An arginine at the end of a helix marks the binding site on this target, a GPP34 family phosphoprotein from Actinocrinis. It borders a surface rich in alanine and threonine, with acidic residues and the target's N-terminal tail nearby. The binder is a helical miniprotein of 63 residues. All structures and binding outcomes described here come from computation, and none has been measured.

Target sequence: MEAVTMRPAQAPGRPGRLADDFFLMAHDETSGKPRLPERIAGLGLAAALLGELALSGRVEPRDGTVAVLDAAACGDELAGRMLEFLKQEQHPTRTWLAFFGGSAHEEVGLRMVGDGLLVRASRRRPWQAGRWVPAAAGVAARPTALLCTALIRGQRLDERSLLLLGLLRATGLDQPVLWEVRQSEPHALRRIDGALALLRPPLAELTGQTEAAVGNAIATRRF

Starting binder: MSRYEYFDVLGVLLPRLLRKIDLEKAERYQRELLRSLGFSEEEIERFMREFDRTPYGRRFRRR

Backbone model:
């Protein structure tokens, strides 16, 4: 029987892991061309994994460090490994971001290939790194399209979306990802800033520490 | 998500794609997005016909 709405037969659940959405946003949805230097993308992905632990109540970024609140196993293998490190040692948040950021891009990419979201494109030469090409460009574009639409329509963002937005800002990824928001909304910067002001303090600290780690990574690069 | 929100989602995506690919490919990627959201193929076809009648869809058919 025909329905009045255009809703799917079964409403979709959450679009996926925060780190996966960040990864998709960090690459061109058709070619897979990176939008960020790998080092910066790694910091953002480490922050996204840490953010998943925070959103699930397992950790709390606080006072420049990360407190473990609940050591229960989590279903995300990468975030779970991160939790195991956090349980055993105490370090500044930015130290953790740099440590996990060194491998996060490759680890998230390989997981997403295993999940069918990406294909590792053949390299032209043996010494060249392959490219992470989205398996379906429409699927890869989904997190950007949903976030931009919510911002354009002035919709209230859930905490996960607010954190994603904060990580885009912290890494500079907001420029290419939110281009449509800027073109369609006068004072788009105020709308984005207003949304980010709604982040709870632990998540605002995480995004701030991520921004600081990114700034340090840029400043230590040779000319 | 309401019906208008889905039209906005596709409408935001379309100009981003058209900078790089033609309209036929852009529409394929819009259908992929709808499929990832759980629409059946019959629902996708109806939705895309209705989308073509919105300002988003009409804008790019009138070159």
């Amino acid at each position: 029987m025909e329905a009045v709405t255009m809703r799917p037969a079964q409403a979709p659940g959450r679009p996926g892991r925060l780190a996966d959405d960040f990864f998709l946003m960090a690459h061109d949805e058709t070619s897979g061309k990176p939008r960020l230097p790998e080092r910066i993308a790694g910091l953002g992905l480490a922050a996204a994994l840490l953010g998943e632990l925070a959103l699930s109540g397992r950790v709390e970024p606080r006072d420049g460090t990360v407190a473990v609140l609940d050591a229960a196993a989590c279903g995300d293998e990468l975030a779970g490994r991160m939790l195991e490190f956090l349980k055993q040692e105490q370090h500044p948040t930015r130290t953790w971001l740099a440590f996990f950021g060194g491998s996060a891009h490759e680890e998230v990419g390989l997981r997403m290939v295993g999940d069918g979201l990406l294909v590792r494109a053949s390299r032209r030469r043996p010494w060249q790194a392959g490219r992470w090409v989205p398996a379906a460009a429409g699927v890869a574009a989904r997190p950007t399209a949903l976030l931009c639409t919510a911002l354009i329509r002035g919709q209230r963002l859930d905490e996960r979306s607010l954190l994603l937005l904060g990580l885009l800002r912290a890494t500079g990824l907001d420029q290419p990802v939110l281009w449509e928001v800027r073109q369609s909304e006068p004072h788009a910067l105020r709308r984005i800033d207003g949304a980010l002001a709604l982040l709870r303090p632990p998540l605002a600290e995480l995004t701030g520490q991520t921004e600081a780690a990114v700034g340090n990574a840029i400043a230590t690069r040779r000319f | 998500m309401s019906r208008y929100e889905y039209f906005d989602v596709l409408g935001v995506l379309l100009p981003r794609l058209l900078r790089k690919i033609d309209l036929e490919k852009a529409e394929r990627y819009q259908r992929e997005l709808l499929r990832s959201l759980g629409f059946s193929e019959e629902e996708i076809e109806r939705f895309m016909r209705e989308f073509d009648r919105t300002p988003y869809g009409r804008r790019f058919r009138r070159r």

Each trial makes a change to the template, meaning the best design so far.

The first trial is I21->V, in the loop after binder helix 1, where the isoleucine has no steady contact with the target. The variant is predicted to bind far more tightly and becomes the template. The valine makes no lasting contact either, so the interface does not explain the gain. A smaller side chain may alter how the binder's own helices settle together.

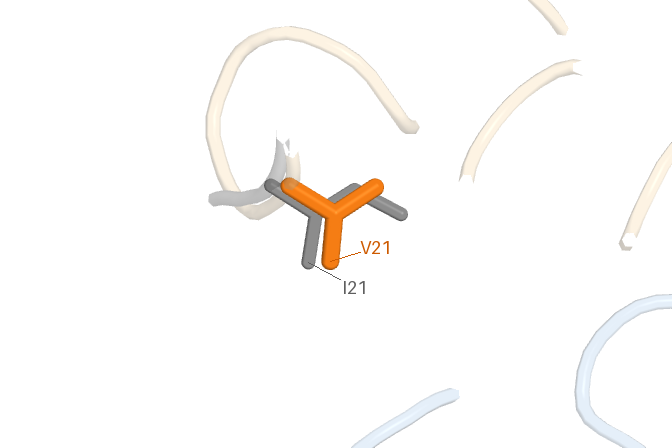
The I21->V change, with the old side chain in gray and the new one in orange; target residues, blue in close-ups, are too distant to appear here. These views use one predicted model apiece and draw its polar contacts as dashes; the description keeps to bonds found in a majority of the models.

V9->Y alters a helix 1 valine that rests against target A145, L146 and T149. Predicted affinity decreases sharply, and the valine stays. The variant cannot be placed on the target with confidence. Probably the tyrosine ring is too large for a spot where the two helices approach closely.

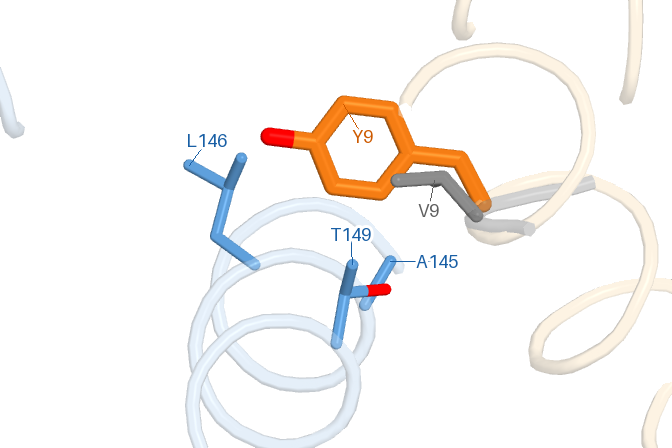
V9->Y beside target A145, L146 and T149.

In helix 2, E32->N replaces a glutamate that lies against target A136 and G138 and hydrogen-bonds to the backbone of A137 and G138. The result is a much poorer predicted binder, and no reliable bound arrangement emerges. Backbone NH groups at the start of a helix are natural partners for a carboxylate, and the shorter, neutral asparagine likely serves them badly.

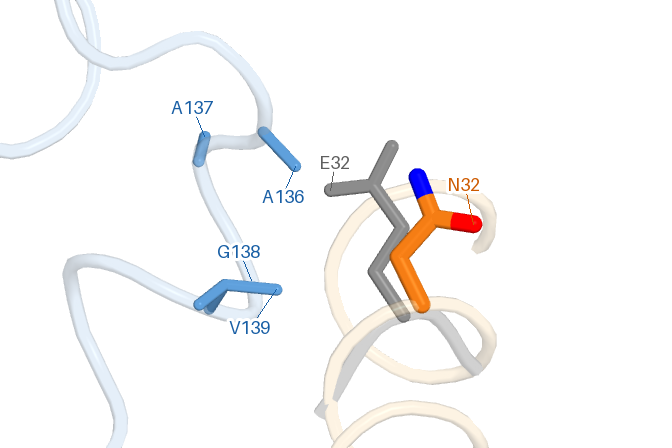
E32->N laid onto the template's pose, with target A136, A137, G138 and V139.

E32->D shortens that same backbone-binding glutamate while keeping its charge. This variant is also predicted to bind far more weakly. The aspartate still touches target G138, but the hydrogen bonds are gone, and binder L13 and L33 lose contact with target A141 and G138, respectively. Charge alone seems insufficient: both replacements suggest that the position needs glutamate's reach.

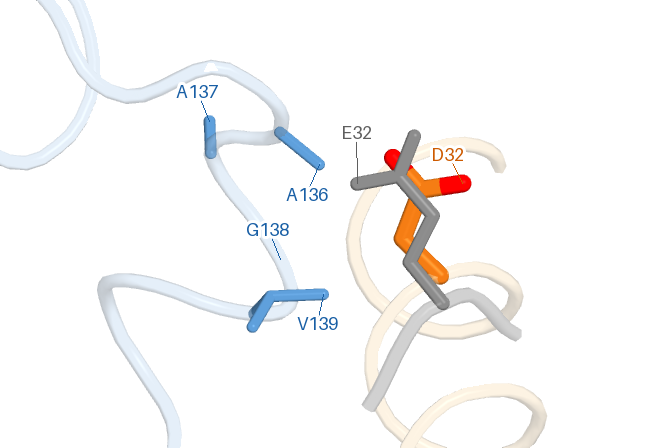
E32->D next to target residues A136 through V139.

D8->E lengthens a helix 1 aspartate that lies against target R153 and forms a salt bridge with it. Predicted affinity is about the same, so the template keeps D8. The glutamate preserves the salt bridge and also reaches target T149. A flexible arginine can presumably adjust to either acid, whereas the backbone facing binder E32 has little such freedom.

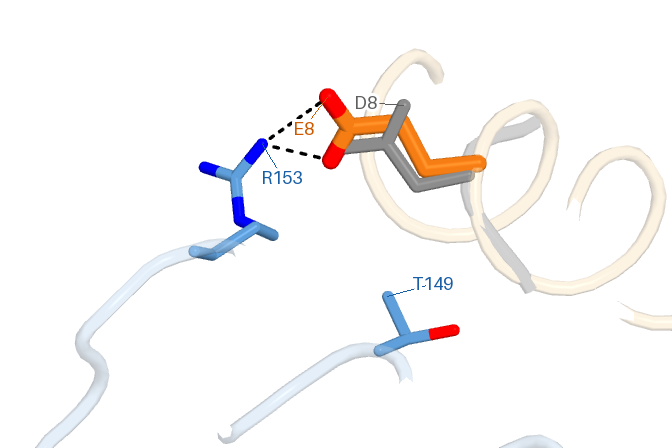
D8->E with target T149 and R153.

G38->Y puts a ring in the loop after helix 2, where the glycine has no consistent target partner in this template. The variant is neither a better nor a poorer predicted binder, and it is not kept. The tyrosine meets G13 in the target's tail, a contact that may be too peripheral to matter.

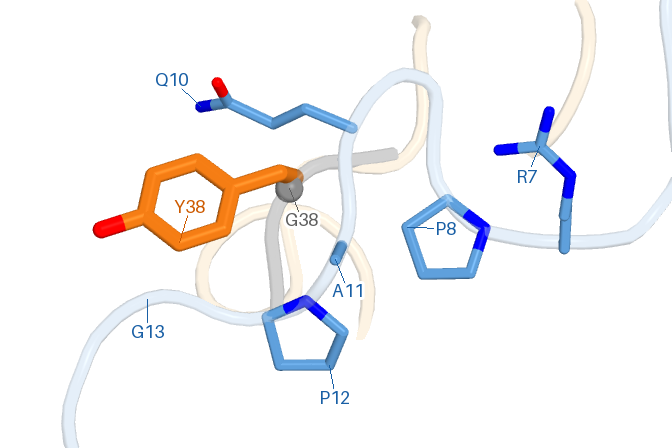
G38->Y near target R7, P8, Q10, A11, P12 and G13.

Y6->E exchanges a helix 1 tyrosine that only grazes target P8 for an acid. Predicted affinity falls steeply. The glutamate finds no stable partner on the target, and binder F39 loses its contact with target P8. The tyrosine may help organize the nonpolar surface that receives the tail, which would make it more important than its light contact suggests.

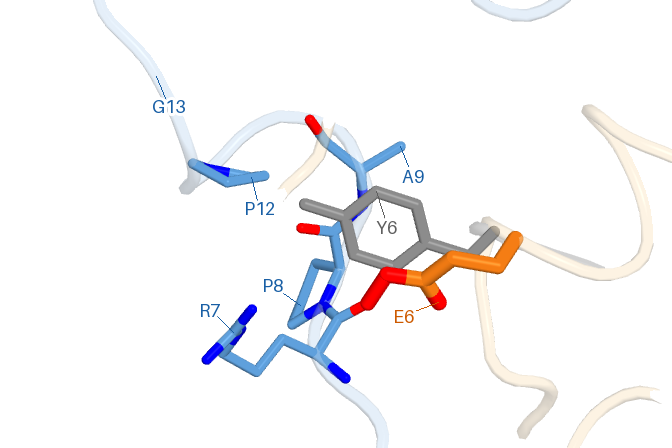
Y6->E with target R7, P8, A9, P12 and G13.

L13->A trims a helix 1 leucine that sits against target A141. The variant is predicted to bind much more weakly. The alanine touches target A145 instead, but a methyl group probably leaves the space underfilled. Where the target's side chains are this small, the binder generally has to supply the bulk.

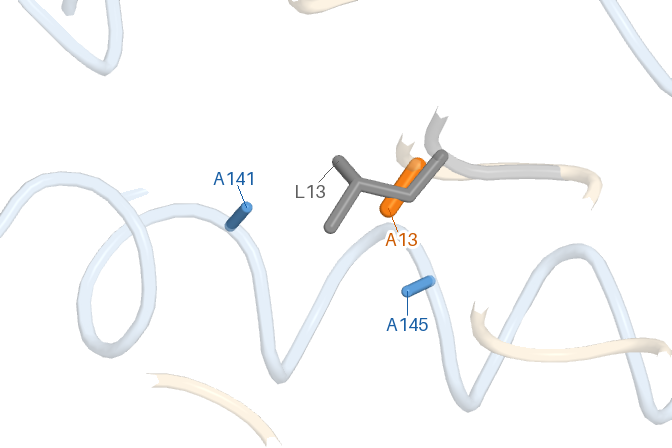
L13->A facing target A141 and A145.

Further along helix 1, R16->L replaces an arginine that hydrogen-bonds to the backbone of target P176 and V177. This gives a far poorer predicted binder. The leucine only brushes target T144. Binder V12 and L13 gain contacts with target I152 and A145, while binder E5 no longer lies against target R153. The added nonpolar contacts apparently cannot replace a long, positive side chain donating hydrogen bonds to backbone carbonyls.

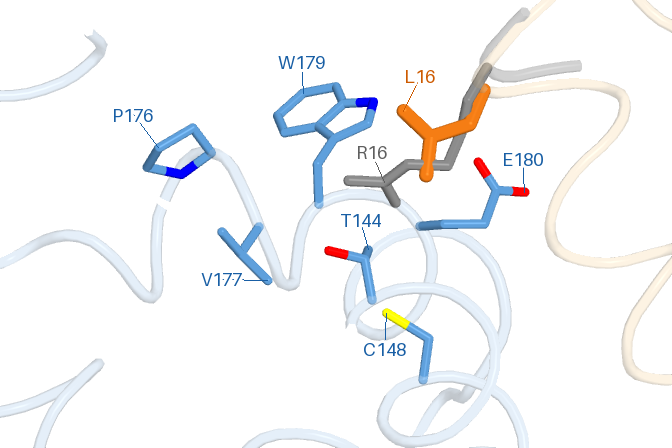
R16->L among target T144, C148, P176, V177, W179 and E180.

L17->F enlarges the neighboring leucine, which makes only glancing contact with target E29. Predicted affinity increases, and F17 joins V21 in the template. The ring rests on target A141, and helix 1 adjusts: binder D8 touches target T149, the backbone of binder V9 hydrogen-bonds to that threonine, and binder V12 takes over from V9 against target A145. Binder K20 stops packing against target D28. The likely benefit is that phenylalanine covers a nonpolar patch that L17 did not reach, though the accompanying shifts may contribute.

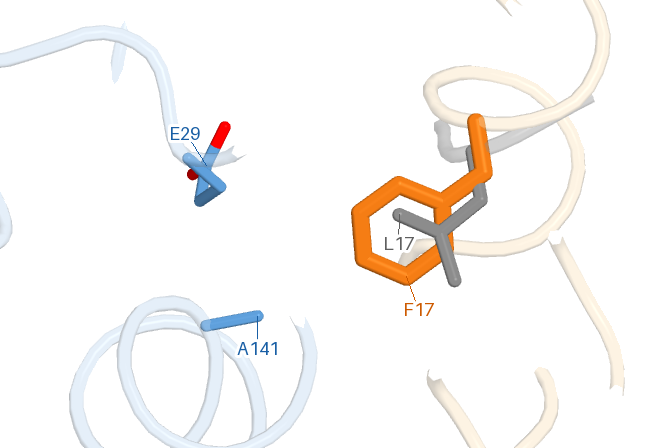
L17->F with target E29 and A141.

At the start of helix 1, R3->F replaces an arginine that lies along target M6 and shares a backbone-to-backbone hydrogen bond with target V4. The variant is predicted to bind far more weakly than the new template. The ring contacts both V4 and M6, but the hydrogen bond disappears. Binder Y6 moves from target M6 to P8, and binder E5 gains a salt bridge with target R153. The tail seems to sit differently, and the new contacts do not appear to repay the lost backbone pairing.

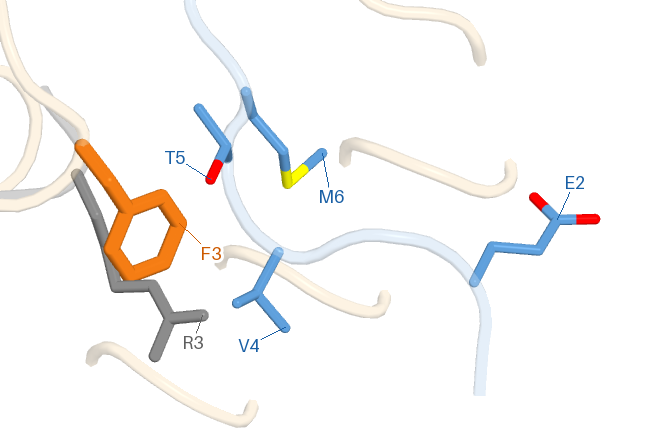
R3->F alongside target E2, V4, T5 and M6.

R3->I tries a branched aliphatic side chain in place of that arginine, the partner of target V4 and M6. Again predicted affinity decreases greatly. The binder's placement is too uncertain for contacts to be read. As with phenylalanine, a nonpolar replacement may fail to support the pairing with the tail.

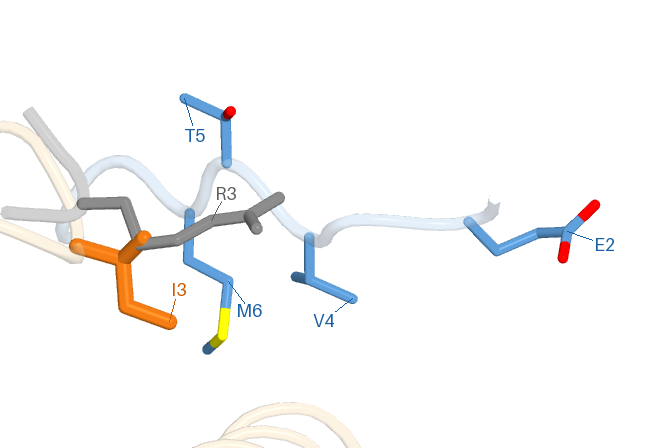
R3->I with target E2, V4, T5 and M6.

S40->D adds a charge in the loop before helix 3, where the serine makes no sustained target contact. Predicted binding is essentially unchanged, and the serine remains. The aspartate also stays out of the interface, which probably explains the tolerance.

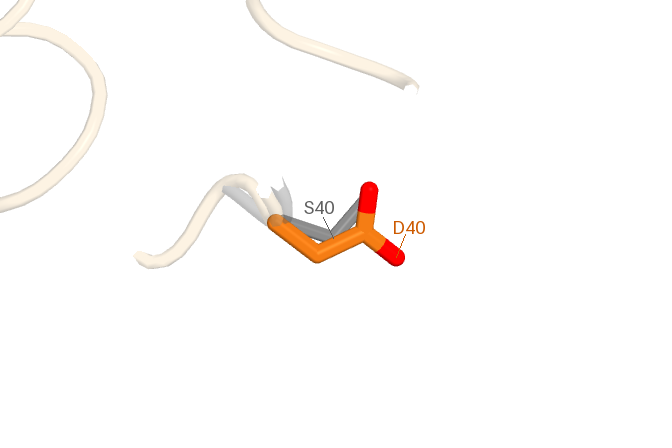
S40->D, with no target residue near enough to draw.

S2->T adds a methyl group to a serine near the binder's N-terminus that lightly touches target V4, T5, M6 and R153. Predicted affinity holds about level, so the template stands. The threonine skims only V4 and M6. Such faint contacts likely contribute little with either residue.

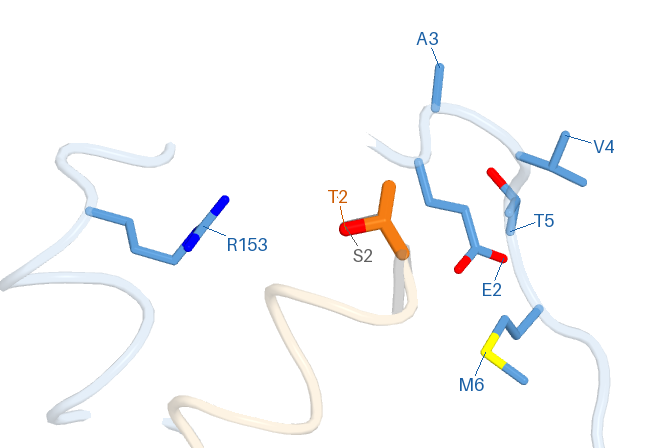
S2->T near target residues E2 through M6 and R153.

L13->I reshapes the helix 1 leucine, which in the current template contacts target T144, A145 and E180. The variant is predicted to bind about as tightly, and L13 is retained. The isoleucine sits against target A141 and A145. Binder D8 and V9 give up their recently gained interactions with target T149, V9 returns to target A145, binder V12 trades A145 for target I152, and binder E5 forms a salt bridge with target R153. Taken with the alanine trial, this suggests that nonpolar volume matters more here than exact shape.

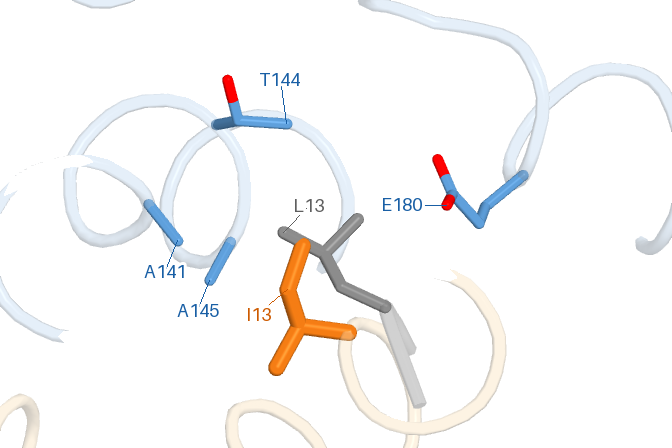
L13->I facing target A141, T144, A145 and E180.

R3->V places a short, branched residue where the arginine pairs with the backbone of target V4 and leans on M6. It is a much poorer predicted binder. The valine loses the hydrogen bond and scarcely reaches M6. Binder V9 and L33 gain contact with target A145, and binder S36 with target V139. Meanwhile binder D8 leaves target T149, and V9 loses both its hydrogen bond to T149 and its contact with target L146. Every replacement tried for R3 fits the idea that arginine helps hold the tail in register, although none separates the role of its length from that of its charge.

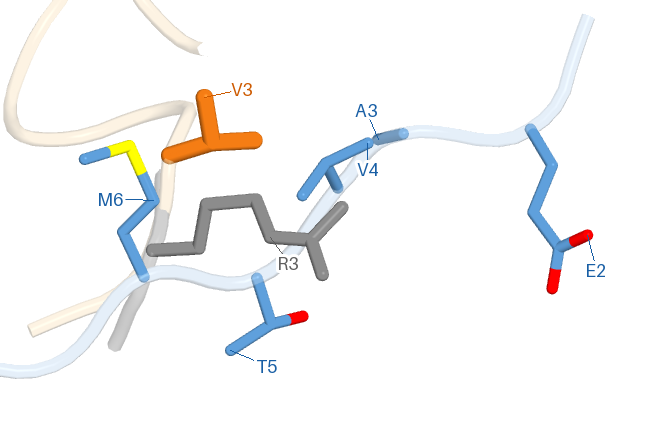
R3->V beside target E2, A3, V4, T5 and M6.

The best design overall is I21->V + L17->F. It is predicted to bind far more tightly than the starting binder, and its interface is modelled with confidence.

Final binder: MSRYEYFDVLGVLLPRFLRKVDLEKAERYQRELLRSLGFSEEEIERFMREFDRTPYGRRFRRR

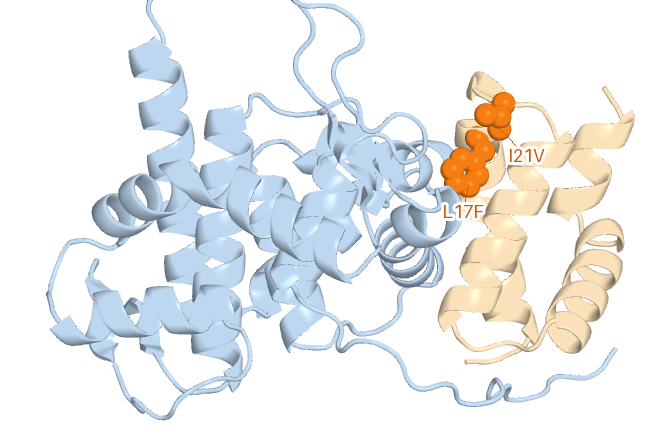
The whole final complex, with the target in pale blue, the binder in pale orange and the side chains changed by I21->V + L17->F as orange spheres.

For this target, the predictions favor a nonpolar face on binder helix 1 that fits the target surface from A141 to T149. That means a compact valine at position 9, leucine or isoleucine at 13 and phenylalanine at 17. Around this face they favor long, charged residues at the positions that engage the target's backbone: binder R3 pairing through its own backbone with target V4, binder R16 reaching target P176 and V177, and binder E32 reaching target A137 and G138. Either acid at binder position 8 suits target R153. Tyrosine is preferred to glutamate at binder position 6, beside the tail, and valine to isoleucine at 21, for reasons the contacts do not reveal. The changes tried at binder positions 2, 38 and 40 make little difference. The predictions argue against a large ring at 9, a very small residue at 13, a shortened side chain at 32, an acid at 6, and nonpolar replacements for the arginines at 3 and 16.